Engineer: The target is a bacterial SET domain-containing protein: MSPRFVTRSSSIHGKGVFAAVDIPAEEILIEYSGKRITSQQAERLHGNNSETGHTFLFSVNEKFLIDGNTGGNSSRWFNHSCAPNCQAQVHVNINGDERKDKVLIESLRPIRAGEELTYDYGLDLPPPHSKRLKKIWECRCGAKNCTGTLLKPRKPAAKKGAAKTSVRKTKA

The starting design is an 84-residue minibinder: SERRRRELIRQIRAVKKEMVLTKQAYKRQMAANERALKGEGPKGRKPLGMMKRPDPEAQKRYTKKKMRMLMRKKMRLMRELKRA

Folding the sequences together gives this model.
């Protein structure tokens, strides 16, 4: 069977994965494979990865992540794009076993051979996103809607409307 | 035959169960996304380091598509059960 993907140098970032053949829309391409770890294990192993500018961790559900750096496949080399041609989605196990939920990467549209395969990483951290953090997570995908960072823009948190703090004086 | 009817009933139950699980997983994921937007980690813990997550809008589209597919499958199986 001929490979559908090839990993090579990318103008977006480091390595990238490219279509070797034409790919139809809405087709499952590859599983994001790797070692399944708990949130506690991820914190112990990767707790300060916010300063590295890259991550192979994929959140699967409330209990588990996949570490694509261990026992993974070429899916770990798919780059982020602000206007991607693929999406990564969690497919829930048919029997409700959360240990067996999967992350699958799927095409969003027809993709011609030679195109780089990308998805939105969904790096969604609470604001504010400092200039330093945005630079660490710089995005060079070239999309016209790109903000220059992998960090998703956030709506400000809604204020809680229950308290009348503006009319109350705090003791000084 | 009776064996075919029993198999169809089993398959219909499995589809119904998958529909419930799909809705529950979507609700859990949307609740987790809302907590993350407020700067809260799960159960009051700090957020883990940088991790990839599914896009909430993409997850919504996927969930709708899957529910439609499951509904069509359920209806087909019910029609087959009627003939068996």
């Amino acid at each position: 069977m001929s490979p559908r993907f090839v990993t090579r140098s990318s103008s977006i970032h480091g390595k990238g994965v490219f279509a070797a053949v034409d790919i139809p829309a809405e087709e499952i391409l590859i599983e994001y494979s790797g070692k399944r770890i708990t949130s506690q294990q991820a914190e112990r192993l990767h707790g300060n990865n916010s300063e590295t500018g890259h991550t192979f961790l994929f959140s699967v559900n409330e209990k588990f992540l996949i570490d694509g750096n261990t026992g993974g496949n070429s899916s770990r080399w798919f780059n982020h794009s602000c206007a991607p041609n693929c999406q990564a989605q969690v497919h829930v196990n048919i029997n409700g076993d959360e240990r067996k939920d999967k992350v699958l990467i799927e095409s969003l549209r027809p993709i011609r051979a030679g195109e780089e395969l990308t998805y939105d990483y969904g790096l969604d951290l609470p604001p504010p996103h400092s200039k330093r953090l945005k630079k660490i997570w710089e995005c060079r995908c070239g999309a016209k809607n790109c903000t220059g960072t992998l960090l998703k823009p956030r709506k400000p948190a809604a204020k809680k409307g229950a308290a009348k703090t503006s009319v109350r004086k705090t003791k000084a | 035959s009776e064996r075919r009817r029993r198999e169809l009933i089993r398959q219909i139950r499995a589809v119904k169960k998958e529909m419930v699980l799909t809705k529950q997983a979507y609700k859990r994921q949307m609740a987790a996304n809302e907590r993350a937007l407020k700067g809260e980690g799960p159960k009051g813990r700090k957020p883990l380091g940088m991790m990839k997550r599914p896009d909430p809008e993409a997850q919504k589209r996927y969930t709708k598509k899957k529910m439609r597919m499951l509904m069509r499958k359920k209806m087909r199986l019910m029609r087959e059960l009627k003939r068996a």

How does it sit?

Analyst: Every structure and binding effect here is a computed estimate, not a measurement. The loop between the binder's helices lies along a target strand, with binder K52 pairing backbone to backbone with target L57 and S59. Binder L48, M50 and M51 pack nearby. The first helix meets target V92 and I94, and the second meets target Q89, H91 and E26.

Engineer: Call the best design so far the parent. Real talk, is M50A with K52I bad news for binding?

Analyst: No, predicted binding rises, and this becomes the parent. Binder I52 gives up lysine's hydrogen bonds to target Y32 and Y119 but keeps the strand pairing and the packing against target F58, Y119 and Y121. Those aromatic surroundings may suit a hydrophobic side chain. Binder A50 packs less but retains its backbone bonds. The pose also shifts, and neither edit can be credited alone.

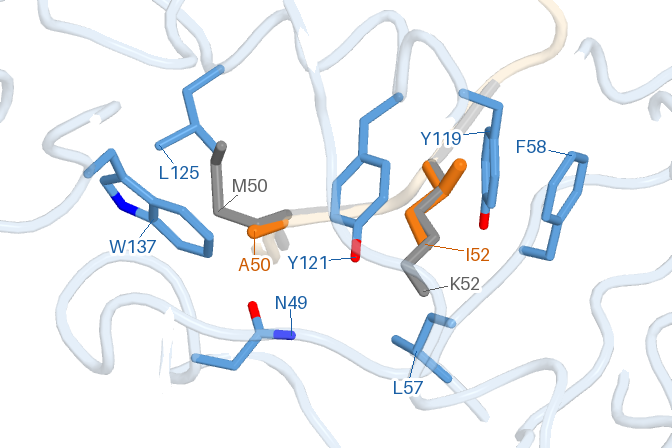
K52I and M50A, old side chains gray and new ones orange, with target residues including F58, Y119, Y121 and W137 in blue. Here and below, any dashes link polar atoms that lie close in one sampled model; the text goes by what most predictions agree on, which may be fewer bonds.

Engineer: Relative to the parent, would I52Q with R53L raise or lower binding?

Analyst: Lower it, by the prediction, so the parent stays. Binder Q52 adds hydrogen bonds to target T55 and Y119, and binder L53 rests against target D124, but two salt bridges disappear elsewhere. The new bonds may not repay the cost of stripping water from an amide.

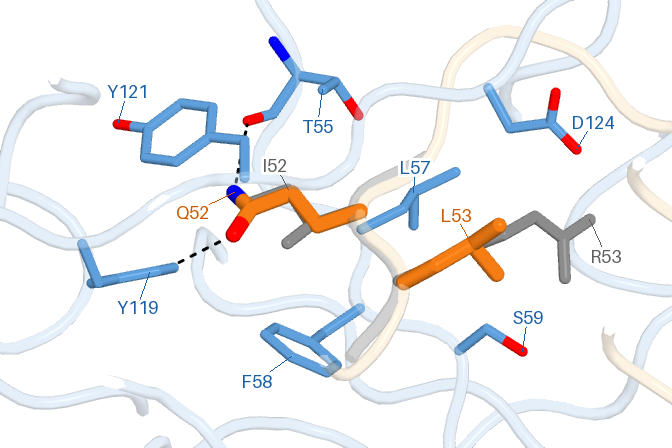
I52Q and R53L with target T55, F58, Y119 and D124.

Engineer: What are L48Q, R53I and D55Y together likely to do?

Analyst: Sharply diminish predicted binding, so none is kept. Binder Q48 stays against target E43, and binder I53 keeps the backbone pairing with target Y121. Binder Y55 only grazes target D120, where the aspartate packs. These modest changes don't explain so large a drop.

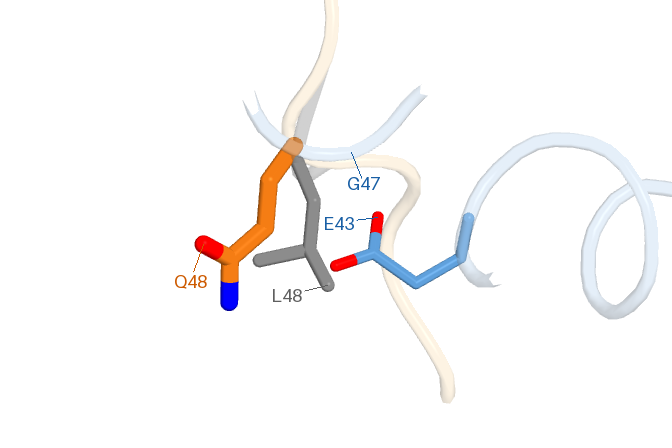
L48Q with target E43 and G47.

Engineer: Would the L21Q, G39W variant bind less well than the parent?

Analyst: Yes, less well as modelled, and it is dropped. Binder position 21 loses its packing on target G96, and the tryptophan finds no lasting partner. Contacts with target I94 and Q87 lapse elsewhere. Replacing glycine could also restrict the binder's loop.

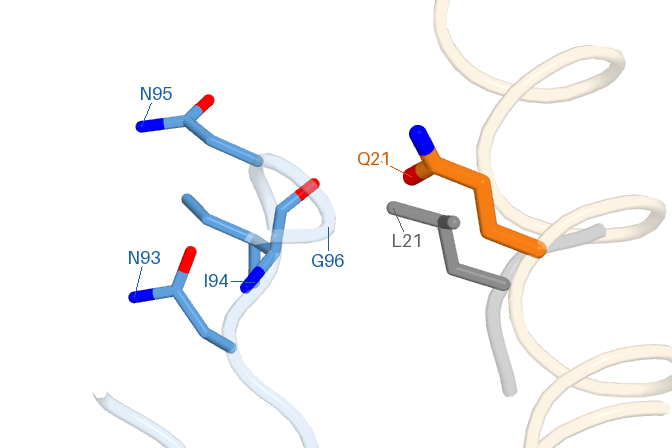
L21Q with target N93, I94, N95 and G96.

Engineer: Before I put K17L with P54N on the order sheet, does it hurt binding?

Analyst: Yes, predicted binding suffers, so leave it off. Binder P54 sits against target F58, whereas neither new side chain holds a contact, and the pose moves. Proline may supply both a nonpolar surface and a stiff backbone.

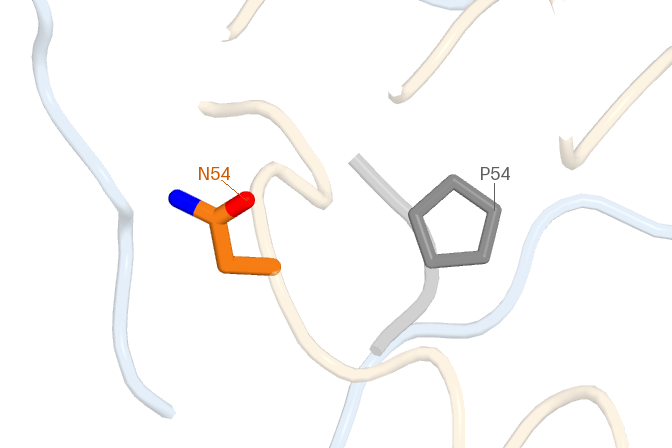
P54N, with the old binder laid onto the new pose and no target residue near enough to draw.

Engineer: Summarise the binding consequence of R53Y with R61V.

Analyst: Reduced binding is predicted, and the parent stands. Binder Y53 keeps its backbone pairing and leans on target S59 and D124, but offers that aspartate no positive charge. Binder V61 cannot make arginine's hydrogen bond to target Q87. Either edit could contribute.

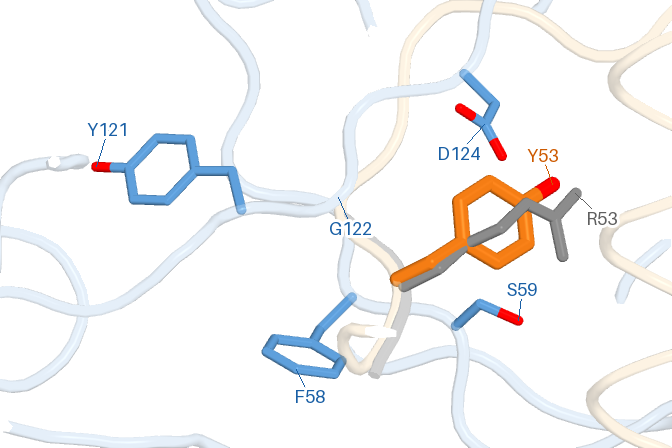
R53Y with target S59, Y121 and D124.

Engineer: Is L21R with R61K bad news for binding?

Analyst: No, the prediction is about neutral, so the parent is unchanged. Binder R21 hydrogen-bonds to the backbone of target I94 and lies against target N95, while binder K61 loses the bond to target Q87. Gain and loss may cancel, or both may matter little.

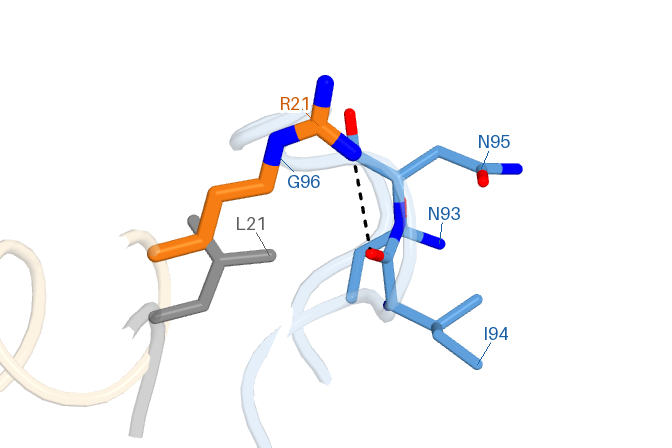
L21R with target I94, N95 and G96.

Engineer: Would P54I with A58L be expected to raise or lower binding?

Analyst: Lower it, the prediction says, so both are discarded. Binder I54 reaches beyond target F58 to A88, Q89 and V90, but binder L58 loses alanine's close fit on target Q87. The pose shifts and both helices shed contacts, suggesting that the added bulk displaces the binder.

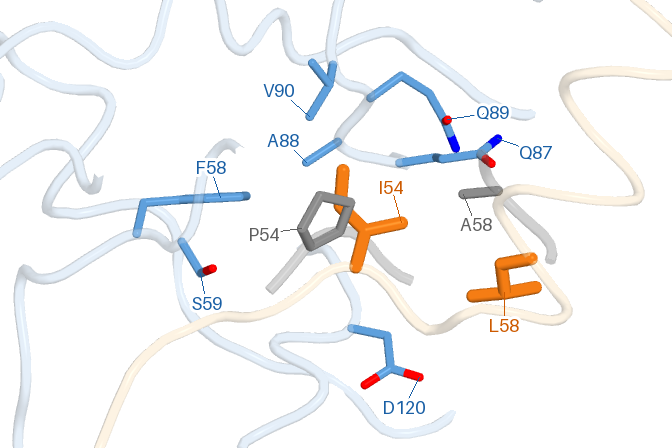
P54I and A58L with target F58, Q87, Q89 and V90.

Engineer: What's K43F with D55K likely to do?

Analyst: Enhance predicted binding, giving a new parent. Binder D55 sits beside the likewise negative target D120, and lysine turns that repulsion into a salt bridge, though it approaches positive target K152. Binder F43 adds packing on target S39 and L65. Both are plausible gains, and the trial doesn't separate them.

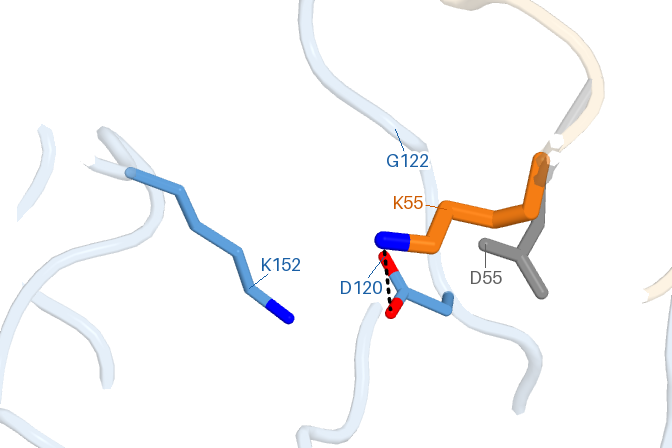
D55K with target D120, G122 and K152.

Engineer: Would the K66L variant bind less well than that parent?

Analyst: No, it is expected to bind better, and it carries forward. Binder K66 only brushes target H91, and leucine makes no persistent contact. The benefit may be indirect, since binder K65 now packs against target E106 and binder R68 forms a salt bridge with target E26.

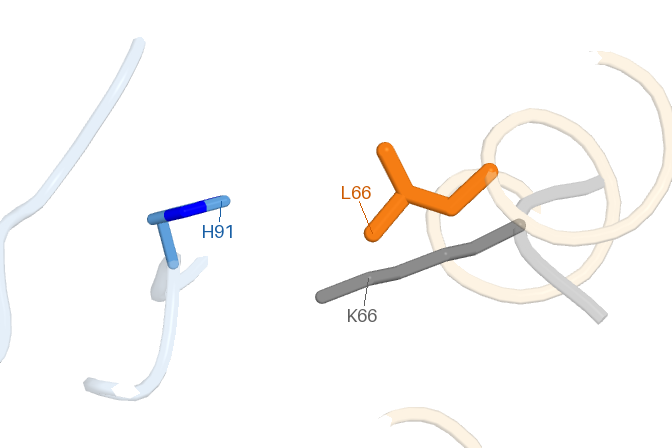
K66L with target H91.

Engineer: Before I order P42I with R61N, does it hurt binding?

Analyst: No, it's essentially neutral as computed, and isn't adopted. Binder I42 meets target E62 as proline does. Binder N61 preserves the hydrogen bond to target Q87 but loses packing on target L108. Both positions appear to have some latitude.

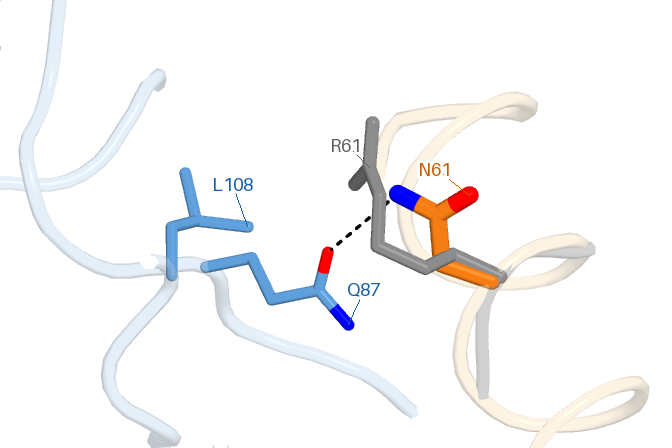
R61N with target Q87 and L108.

Engineer: Summarise the consequence of Q59R.

Analyst: Greatly reduced predicted binding, so glutamine stays. Binder R59 still bonds to the backbone of target V90 and adds a bond to target Q89, but no longer packs against V90. Binder A58 also lets go of target Q87, and binder I52 of target T55. The longer, charged side chain seems to disturb the surrounding fit.

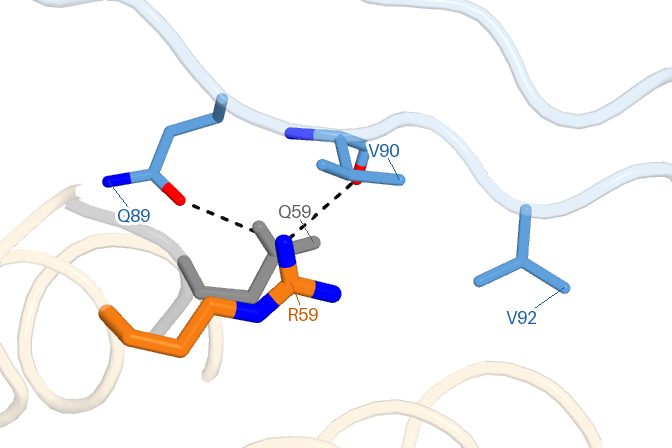
Q59R with target Q89, V90 and V92.

Engineer: Real talk, is P54H bad news?

Analyst: Yes, modelled binding suffers badly, and proline remains. Histidine gains a bond to the backbone of target V60 but leaves target F58. The pose changes, and binder A50 loses its backbone bonds to target N49 and T55. This lone edit supports the idea that proline holds the loop in position.

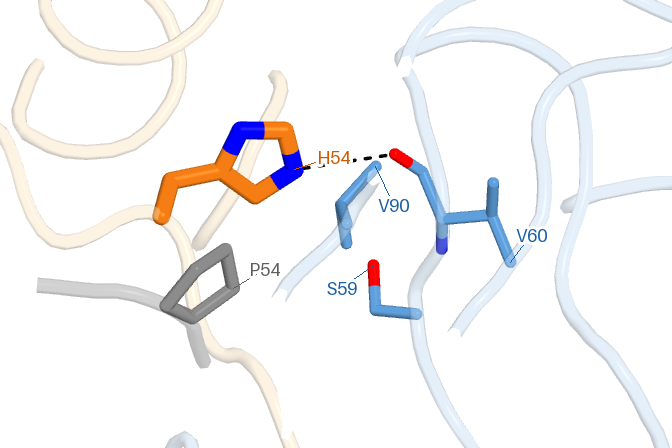
P54H with target S59, V60 and V90, the old binder laid onto the new pose.

Engineer: Relative to the parent, would R28K, R45V and R53H raise or lower binding?

Analyst: Lower binding is expected, so none carries forward. Binder positions 28 and 45 hardly reach the target either way. In this parent, binder R53 hydrogen-bonds to target S59 and forms a salt bridge with target D124. Histidine merely packs against them, which makes it a suspect, though it isn't isolated.

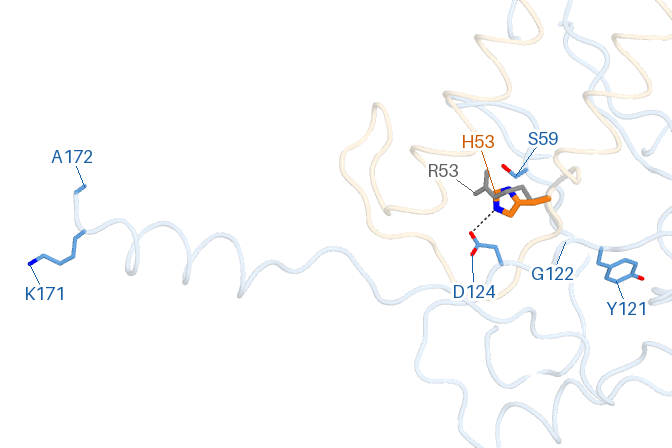
R53H with target S59, Y121 and D124.

Engineer: What's A58R with Y62F likely to do?

Analyst: Diminish predicted binding a great deal, so the parent holds. Binder R58 loses alanine's packing and backbone bond at target Q87, perhaps for lack of room. Binder F62 still lies against target Q89 and H91, but without the hydroxyl it loses the bond to H91. Several loop contacts go too, and the blame can't be divided.

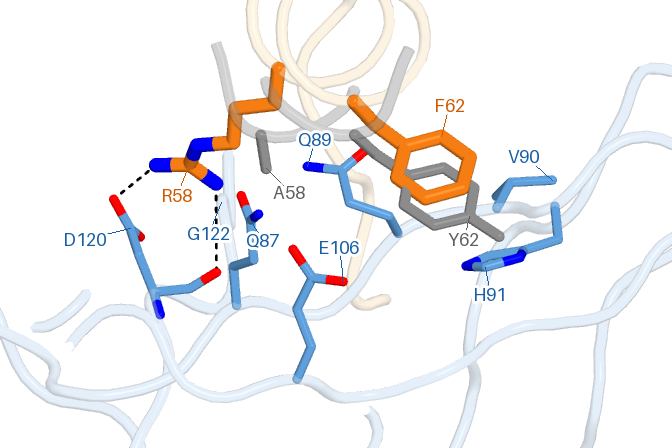
Y62F and A58R with target Q87, Q89, H91 and D120.

Engineer: Would the A25L, L37Y, M51V variant bind less well?

Analyst: No, it is predicted to bind better and becomes the parent. Binder L25 spans target V92 and I94, a hydrophobic patch where alanine reaches only V92, and neighbouring binder Y26 now engages target H91 and V92. Binder Y37 finds new packing on target G122 and K152. Binder V51 gives up target L57 but retains target S59, L65 and the backbone pairing with D124. The gain belongs to the set.

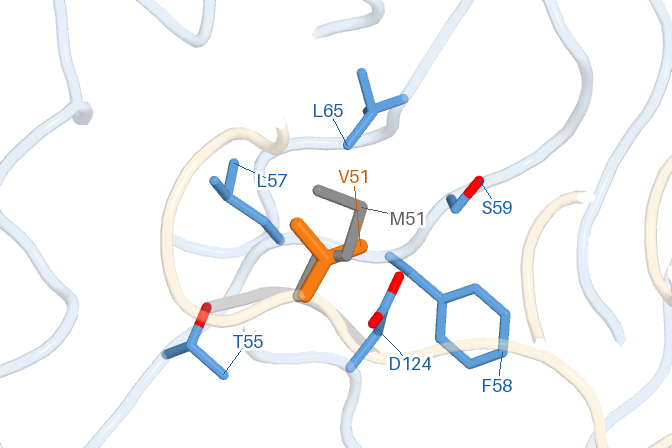
M51V with target L57, S59, L65 and D124.

Engineer: Before R53K goes on the order sheet, does it hurt binding?

Analyst: Yes, computed binding suffers, so arginine stays. Lysine keeps the charge and the backbone pairing with target Y121, yet loses the hydrogen bond to target S59 and the salt bridge to target D124. Arginine's broad guanidinium group can apparently serve both partners in a way lysine's amine cannot.

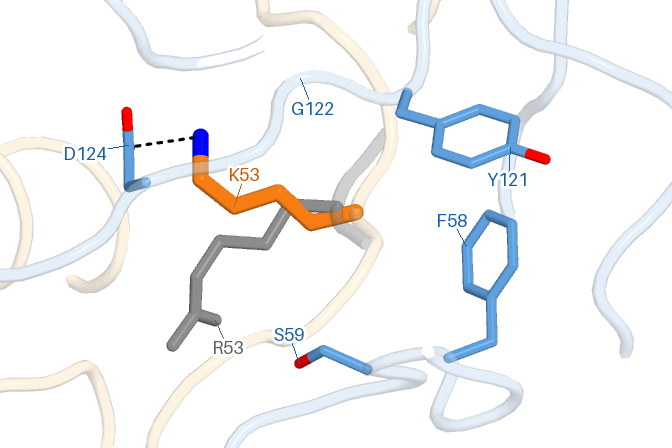
R53K with target S59, Y121 and D124.

Engineer: Which design comes out best overall?

Analyst: The one carrying A25L, L37Y, K43F, M50A, M51V, K52I, D55K and K66L: SERRRRELIRQIRAVKKEMVLTKQLYKRQMAANERAYKGEGPFGRKPLGAVIRPKPEAQKRYTKKLMRMLMRKKMRLMRELKRA

It is predicted to bind far better than the start, with a confidently modelled interface.

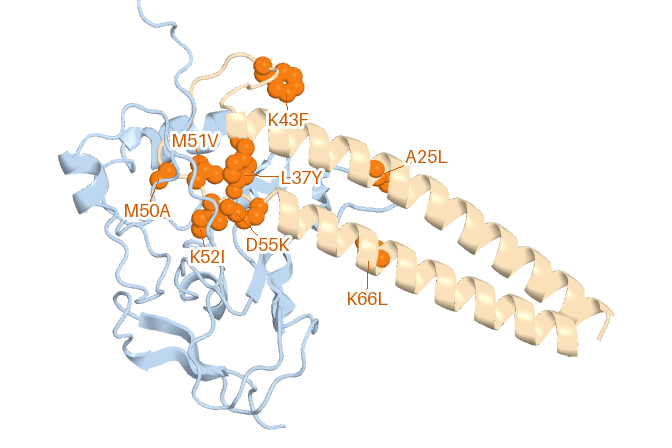
The final complex, target pale blue and binder pale orange, with side chains that differ from the start as orange spheres.

Engineer: So what does this target want from a binder?

Analyst: The predictions favor a loop at binder positions 50 to 53 that hydrogen-bonds through its backbone, with compact side chains at 50 and 51 and hydrophobic I52 among target F58, Y119 and Y121. They favor arginine at binder 53 for target S59 and D124, proline at 54 against target F58, and a positive charge at 55 facing target D120.

On the binder's helices, they favor L25 and Y26 on the patch around target V92, Y37 by target G122, a small residue at 58 beside target Q87, glutamine at 59 on target V90, and tyrosine at 62 for target H91. Leucine is preferred to lysine at binder 66, just off the interface. Single edits support the choices at 53, 54, 59 and 66, while the rest are inferred from combined edits and contacts.

They disfavor replacing binder R53 or P54, adding bulk at 58 or 59, and gaining a hydrogen bond at the expense of the surrounding packing and backbone bonds.